# Mutating a nanobody against a UPF0033 domain

The target was a UPF0033 domain-containing protein from Emcibacteraceae.

Target sequence: MKVNNPADVAGGKSAPLDLDVRGHKCPIPILRLRRCLEGQAAGTYIRITATDPMTQIDIPHFCQQAGHMLIEQTEIGENLYFLIKKTGD

Starting nanobody, numbered sequentially along the chain: QVQLVESGGGLVQAGGSLRLSCAASGITDSIILSGWYRQAPGKERELVAGIDYRKNSAYYADSVKGRFTISRDNAKNTVYLQMNSLKPEDTAVYYCAALVKEPPYIAYWGQGTQVTVSS

Co-folded model of the target and the binder:
């Protein structure tokens, strides 16, 4: 798990954490996302980069089941990008 | 609205075979990705097999490679999972999922079908 900026910006939000799971196939991307979210405060943003097409089903489902917000989901070439906001524990 | 209905589950002895079907209805655009997932009691849901319609390629979990085959029939909007050489550890509720192209990129899920493999 990468932490981009541990210091909060003005307004109480942290910079997004980057999670690079390119080249990994299910279940690895979800396992790493879950680990990354452990210990994070509500309101934390995670930016995920993936290549496994099944993440387009897995990540939205994980967010729905865990109660987190899926803010952005885009596909550029072979890369898949997700932006997630952790909601309350 | 899009609905996915799984069928073909049941009770089977170890070494046996089952074929699961997932029929999609209410589709107004193309399915671009489908997958079969399973969840055993006390375990998290896991991807079993996926198929990418655009690349015409399939993915399989290591635990099922060589035993399970995912396939599709676009005319019927149906995806299949042929499960051979079944083992007791394959016992689970099996769910199908599909990603529809536009609008928006939303995955739809079925309600699941039970597969029970007895020794």
């Amino acid at each position: 798990m990468k932490v981009n900026n541990p210091a909060d910006v003005a307004g109480g939000k942290s910079a997004p954490l980057d999670l690079d799971v390119r080249g990994h196939k299910c279940p690895i991307p979800i396992l790493r996302l879950r680990r990354c979210l452990e210990g994070q405060a509500a309101g934390t943003y995670i930016r995920i980069t993936a290549t496994d097409p099944m993440t387009q089903i897995d990540i939205p489902h994980f967010c729905q089941q865990a109660g987190h917000m899926l803010i952005e989901q885009t596909e550029i070439g072979e890369n898949l990008y997700f932006l997630i906001k952790k909601t309350g524990d | 609205q899009v609905q996915l209905v799984e069928s073909g589950g049941g009770l089977v002895q170890a070494g046996g075979s089952l074929r699961l079907s997932c029929a999609a209805s209410g589709i107004t655009d193309s399915i671009i990705l489908s997958g079969w997932y399973r969840q055993a009691p006390g375990k998290e849901r896991e991807l079993v097999a996926g198929i990418d319609y655009r690349k015409n390629s399939a993915y399989y979990a290591d635990s099922v490679k060589g035993r399970f085959t995912i396939s599709r029939d676009n005319a019927k909007n149906t995806v299949y999972l042929q499960m051979n050489s079944l083992k007791p550890e394959d016992t689970a509720v099996y769910y199908c999922a599909a990603l529809v192209k536009e609008p928006p990129y939303i995955a739809y899920w079925g309600q699941g079908t039970q597969v029970t493999v007895s020794s």

All structures and changes in binding described here were predicted by computation, and none was measured.

## Step 1: D29G+Y105L

The D29G+Y105L variant was predicted to gain affinity. Binder position 29, in CDR1, had no stable contact with the target as either aspartate or glycine. In CDR3, Tyr105 had grazed the target's Gln73, and Leu105 grazed both Gln73 and Gln56, while the binder's Ala107 lost its packing against target Ile57. These contacts did not explain the gain, and neither mutation could be credited alone. Both were carried forward in the new incumbent, the best design so far.

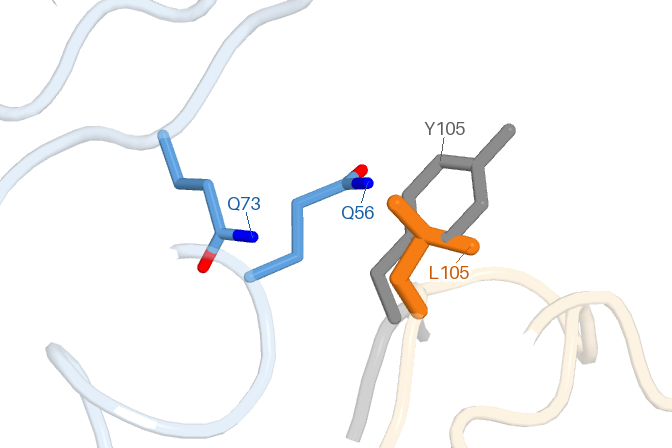
Y105L beside target Gln56 and Gln73, with the old side chain in gray, the new one in orange and target residues in blue. Dashes in these pictures mark polar contacts in a single prediction; the text goes by what most predictions agree on, which may be fewer bonds.

## Step 2: A107V

A107V was predicted to improve binding. In the incumbent, Ala107 of CDR3 only just reached Ile57, on a target helix, whereas valine packed against it. The two added methyl groups presumably filled a gap next to this hydrophobic side chain and buried more nonpolar surface. Val107 was kept.

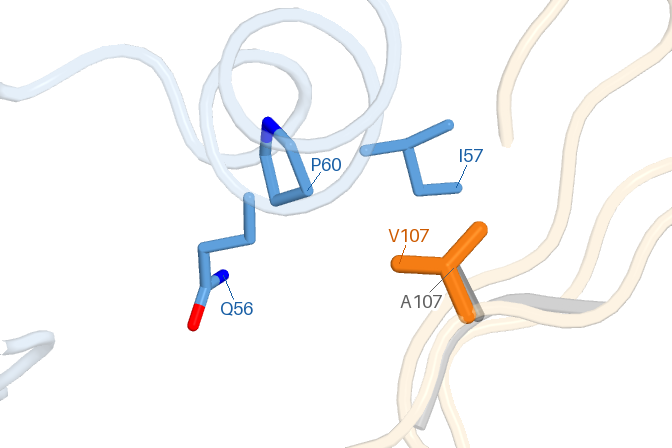
A107V with target Gln56, Ile57 and Pro60.

## Step 3: K55R

The short version for K55R was that predicted binding did not change. Lys55, in CDR2, had formed a salt bridge with target Glu78 in the starting model but had no steady partner in the incumbent. Arginine kept the positive charge and merely brushed Glu75 and Glu78, apparently too loosely to matter. The incumbent stood.

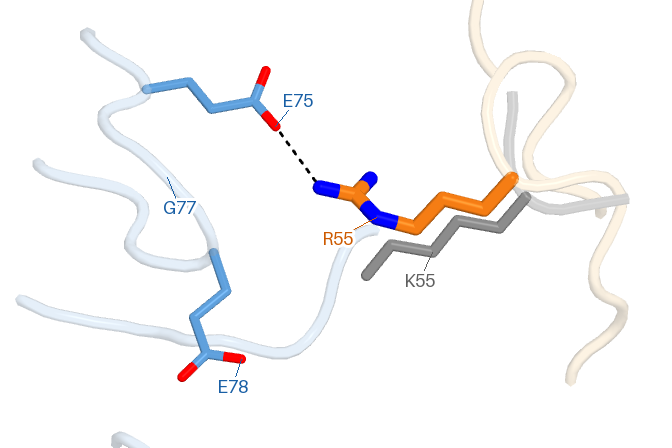
K55R with target Glu75, Gly77 and Glu78.

## Step 4: L99Y

L99Y was a large predicted regression from the incumbent. Leu99, in CDR3, had packed against target Gln56 and Ile57. Tyrosine retained that packing and added a hydrogen bond to target Gln73, and the binder's Asp52 came to rest against target Pro53.

The contacts alone would have suggested a gain. Perhaps the rigid ring fitted poorly where leucine had sat, or placed its hydroxyl where one hydrogen bond could not repay the loss of water. Leu99 stayed.

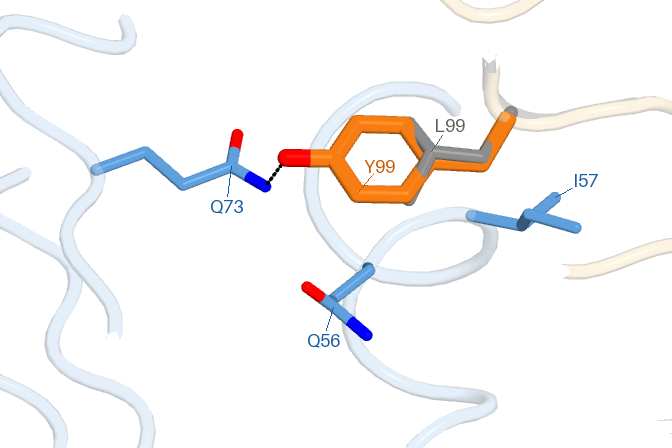
L99Y with target Gln56, Ile57 and Gln73.

## Step 5: L33Y

With L33Y, predicted affinity for the target fell sharply. Leu33, in CDR1, had lain across a hydrophobic patch formed by target Pro53, Met54 and Ile57. Tyrosine packed against Gln56 and Ile57 instead, and the whole binder shifted.

The framework lost Tyr37's hydrogen bond to target Asp58, Glu44's salt bridge to target Arg34 and Leu47's packing on target Cys26. The binder's Asp52 also came near the like charge of target Glu75. New packing of Leu99 on target Pro60 and Leu105 on target Leu70 did not make up for this. The ring was probably too large for the original pose, and the mutation was dropped.

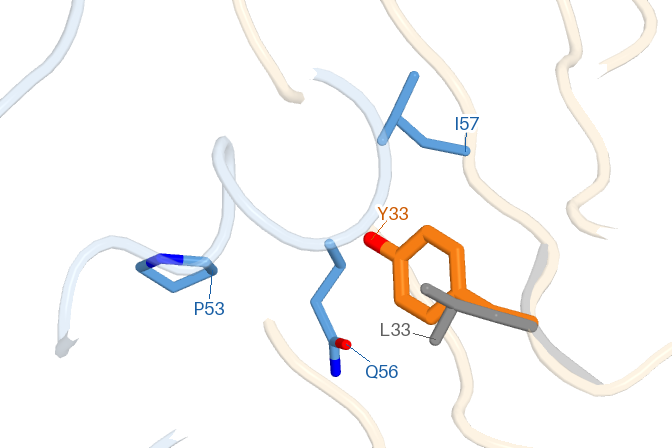
L33Y with target Pro53, Gln56 and Ile57, the old binder laid onto the new pose.

## Step 6: R54I

The R54I variant was expected to lose affinity. Arg54, in the binder's CDR2, had formed a salt bridge with Glu75 on a target strand, and isoleucine made no lasting contact. Replacing a long cationic side chain with a short hydrophobic one likely gave up a useful attraction to this acidic part of the target. Arg54 was retained.

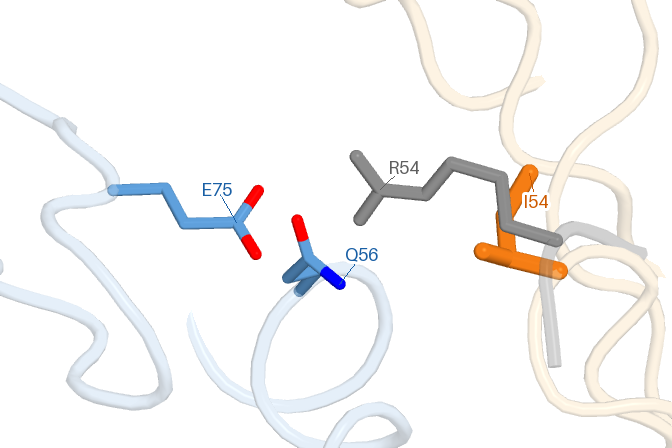
R54I with target Gln56 and Glu75.

## Step 7: R54K

The R54K variant kept about the same predicted affinity. Like isoleucine, lysine lost the salt bridge to target Glu75 and found no steady replacement, yet this time there was no clear penalty. That suggested that positive charge in the neighborhood mattered more than one particular ion pair, since electrostatic attraction persists without direct contact. The incumbent kept its arginine.

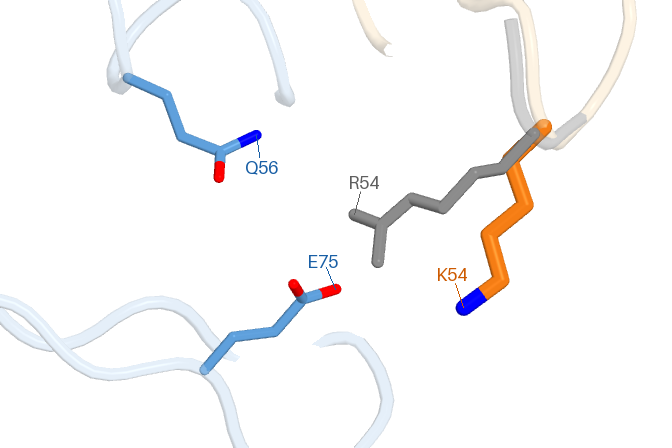
R54K with target Gln56 and Glu75.

## Step 8: G50P+R54Q

G50P+R54Q was computed to impair binding severely. Gly50, in CDR2, had made only glancing contact with target Met54, and proline packed against it. Glutamine at binder position 54 gave up both the charge and the salt bridge to Glu75.

Losing the charge may have cost something, as with isoleucine. Proline may also have strained the backbone, because it restricts rotation and lacks an amide hydrogen. The blame could not be divided, and neither mutation was kept.

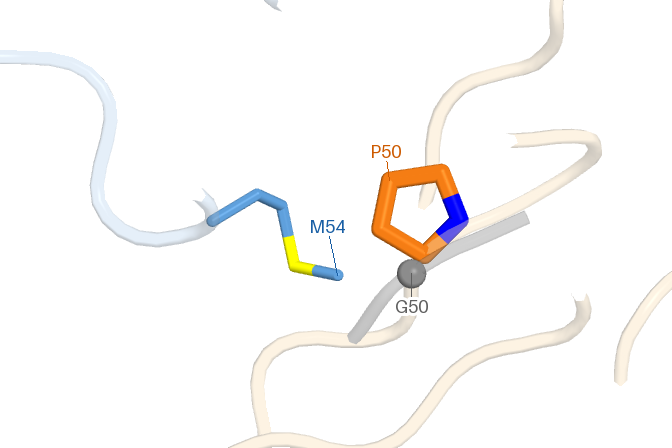
G50P with target Met54.

## Step 9: S57A

For S57A, the short answer was better predicted binding. Binder position 57, in CDR2, had no persistent target contact as serine or as alanine. The visible change came two residues along, where Tyr59 gained packing against target Met54. Removing the hydroxyl may have let the loop settle so that the ring lay against the methionine, although that link was only an inference. Ala57 joined the incumbent.

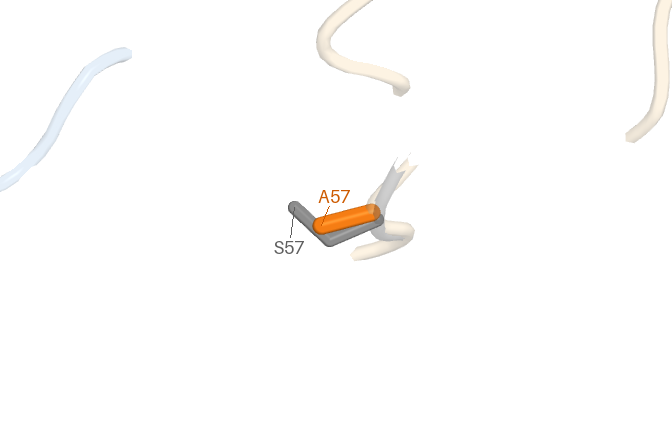
S57A, with no target residue close enough to draw.

## Step 10: G35N

G35N fell far behind the incumbent in predicted binding. Gly35, at the end of CDR1, had sat just within reach of target Met54. With asparagine there, the complex could not be modelled with confidence, so there were no new contacts to interpret. Glycine plausibly left room for the target's hydrophobic patch, which a polar amide would crowd. Gly35 stayed.

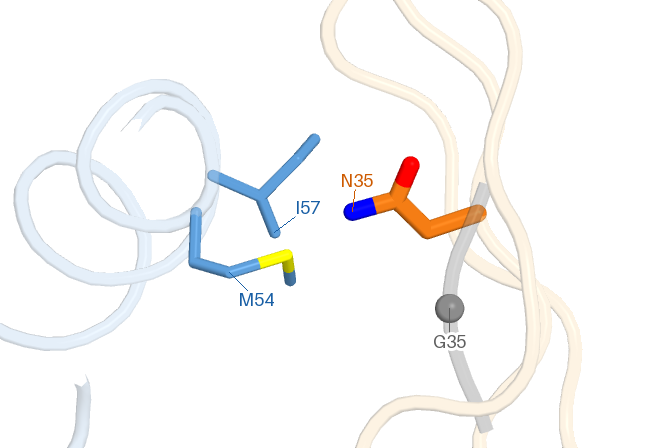
G35N with target Met54 and Ile57.

## Step 11: I32L

With I32L, modelled affinity for the target stayed put. Neither isomer engaged the target from this CDR1 position, although it adjoined the sensitive Leu33. Elsewhere, the binder's Trp109 gained a hydrogen bond to target His61, and Leu99 lost its packing on target Ile57. Those changes either cancelled or counted for little, and the incumbent stood.

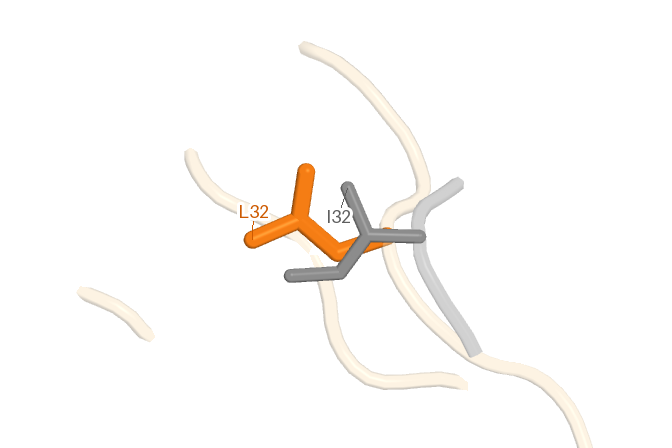
I32L, with no target residue near enough to show.

## Step 12: E102S

The E102S variant was expected to keep the incumbent's affinity. Glu102, in CDR3, had no steady target contact, and neither did serine, so this negative charge seemed to matter little. Leu99 again slipped off target Ile57 without evident cost. The mutation was not adopted.

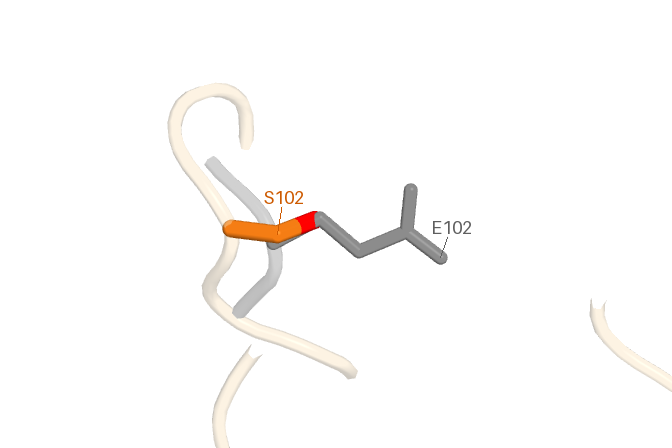
E102S, with no target residue within drawing range.

## Step 13: A58T

The A58T variant of the binder held its predicted affinity. Position 58 lay between Ala57 and Tyr59 in CDR2, but neither alanine nor threonine made a stable contact with the target. There seemed to be room for a branched, polar side chain and no reward for supplying one. The binder kept Ala58.

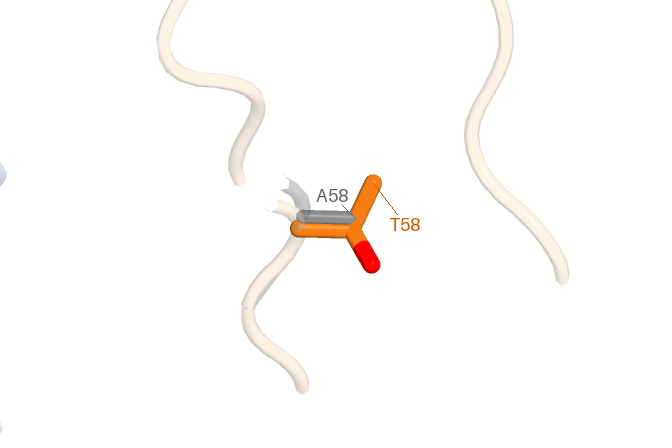
A58T, with no target residue close enough to appear.

## Step 14: K55R+P104G

K55R+P104G made no real difference to predicted binding. This time Arg55 formed a salt bridge with target Glu75, where lysine had had no regular partner. Position 104, in CDR3, stayed clear of the target as both proline and glycine. The new ion pair may have been worth little, or a more flexible CDR3 may have offset it. Neither mutation was carried forward.

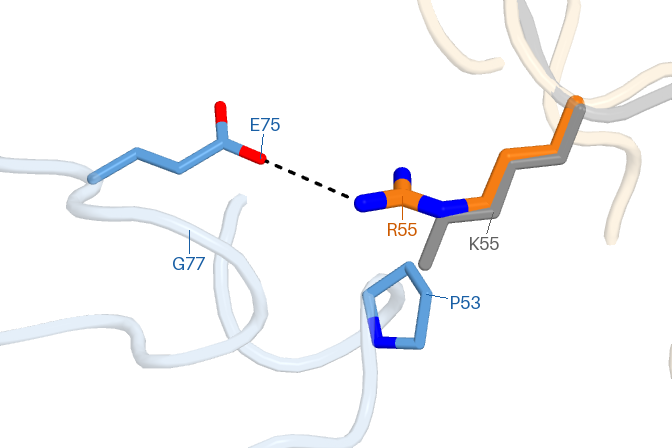
K55R with target Pro53, Glu75 and Gly77.

## Step 15: I32L+K55R

In short, I32L+K55R left computed binding about the same, as each mutation had separately. Leu32, like isoleucine, stayed off the target, Arg55 again bridged to target Glu75, and Leu99 lost its packing on target Ile57. Lysine already supplied a positive charge and Arg54 already paired with Glu75, so another arginine may have had little to add. The incumbent remained.

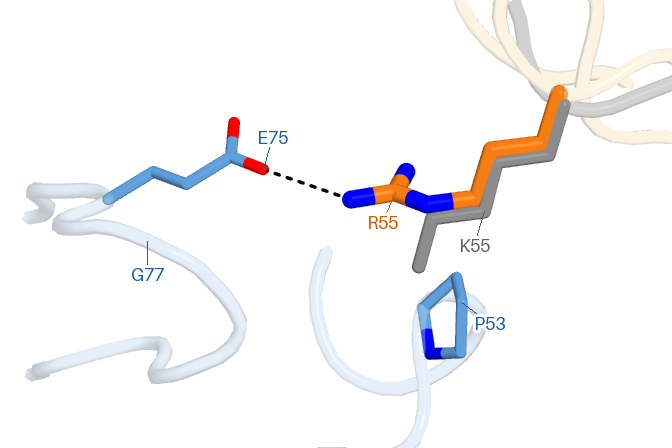
K55R in the I32L+K55R variant, with target Pro53, Glu75 and Gly77.

## Step 16: L33A

L33A marked a steep predicted drop from the incumbent. Alanine still packed against target Ile57 but could not reach Pro53 or Met54 as leucine had. The binder's Tyr59 also came off target Met54, and Leu99 came off target Ile57. Shortening the side chain probably left a hollow over the hydrophobic patch and loosened the packing around it. Leu33 was retained.

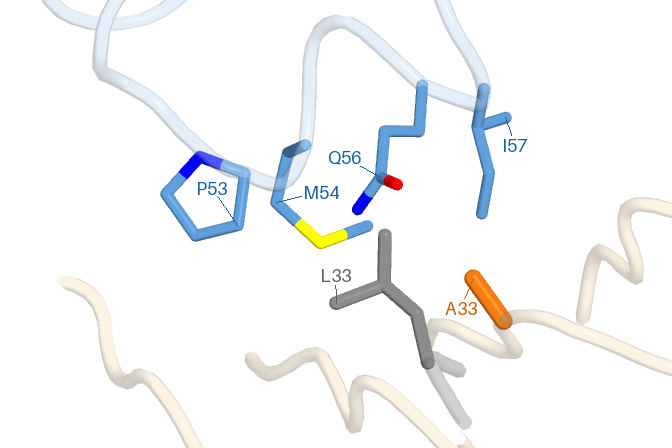
L33A with target Pro53, Met54, Gln56 and Ile57.

## Step 17: L33Y

With L33Y, now on the incumbent carrying S57A, predicted affinity again dropped a long way. Tyrosine left target Pro53 and Met54, packed against Gln56 and Ile57, and hydrogen-bonded to Gln56.

The pose shifted once more. Binder Leu47 moved from target Cys26 to Ile57 and Asp58, binder Ala97 lost target Ile57, and Lys55 replaced Arg54 as the partner of target Glu75. The new hydrogen bond evidently could not compensate for a ring that seemed to displace the binder, and the mutation was discarded.

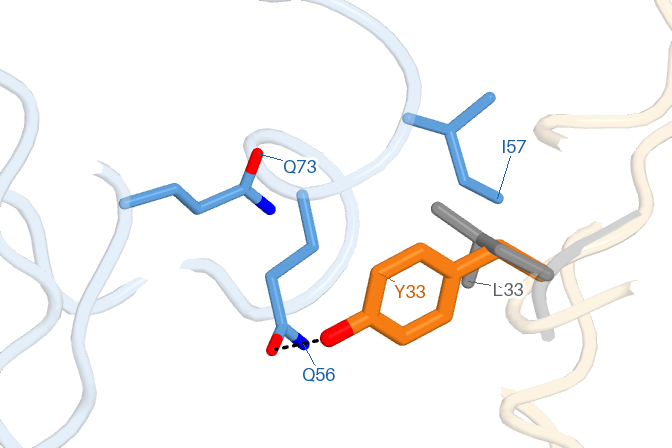
L33Y with target Gln56, Ile57 and Gln73, the old binder superposed on the new pose.

## Step 18: G35T

The G35T variant was expected to lose much of its affinity. Glycine had only skimmed target Met54, whereas threonine packed against target Ile57. Taken with asparagine, this suggested that the added contact reflected crowding, or that the binder's backbone needed glycine here. Both replacements were polar, so burying a polar group could also have contributed. Gly35 was kept.

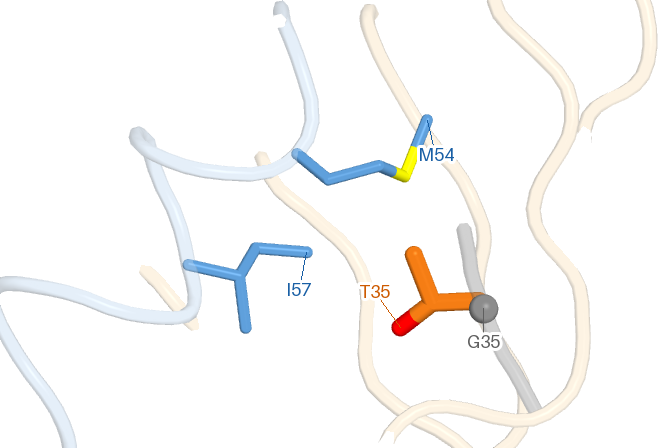
G35T with target Met54 and Ile57.

## Step 19: L33I

The L33I variant lost predicted affinity, though less than the alanine and tyrosine variants had. Isoleucine preserved the packing on target Pro53, Met54 and Ile57 and also reached Gln56. Leu99 lost target Ile57, but that had been harmless in other steps, so the contacts did not account for the decline. Branching closer to the backbone may simply have matched the patch less well. Leu33 stayed.

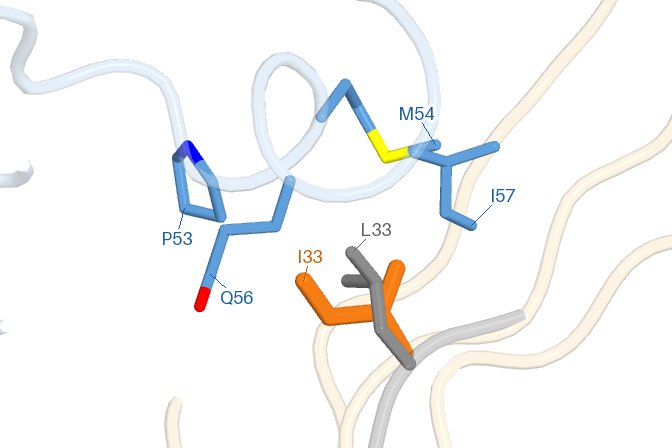
L33I with target Pro53, Met54, Gln56 and Ile57.

## The final design

The best design carried D29G+S57A+Y105L+A107V. It was predicted to bind far better than the starting nanobody, and its interface was modelled with confidence.

Final sequence: QVQLVESGGGLVQAGGSLRLSCAASGITGSIILSGWYRQAPGKERELVAGIDYRKNAAYYADSVKGRFTISRDNAKNTVYLQMNSLKPEDTAVYYCAALVKEPPLIVYWGQGTQVTVSS

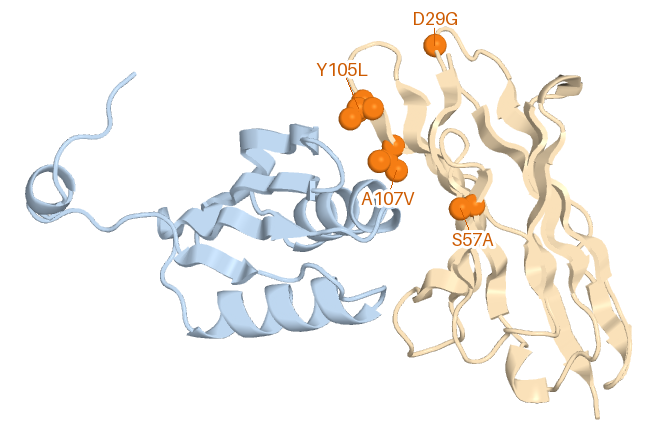
The whole final complex, with the target in pale blue, the binder in pale orange and side chains that differ from the start as orange spheres.

## What this target wants from a binder

Above all, the predictions favored closely fitted nonpolar packing on the target's helical Pro53, Met54 and Ile57. Binder position 33 spanned this patch and did best as leucine. Leucine also beat tyrosine at 99, against target Gln56 and Ile57, and valine beat alanine at 107, against target Ile57 and Pro60. Binder Tyr59 covered Pro53 and Met54, perhaps helped by alanine at binder position 57. Gly29 and Leu105 were favored only as a pair.

Near target Glu75, the models preferred a positive charge at binder position 54, with arginine and lysine about equal. Further contacts came from binder residues that were never varied, so their preferences remained untested. Tyr37 hydrogen-bonded to target Asp58, Glu44 paired with target Arg34, Leu47 packed on target Cys26 and Met54, Ala97 on target Ile57, and Trp109 on target Ile57 and His61.

The predictions argued against enlarging, shrinking or rebranching Leu33, putting tyrosine at 99, replacing Gly35 with asparagine or threonine, and removing the charge at binder position 54, whether alone or alongside proline at 50. The substitutions tried at binder positions 32, 55, 58, 102 and 104 offered no clear gain. In these models, an extra hydrogen bond or salt bridge was a poor guide to improvement, and the fit over the hydrophobic patch appeared to count for more.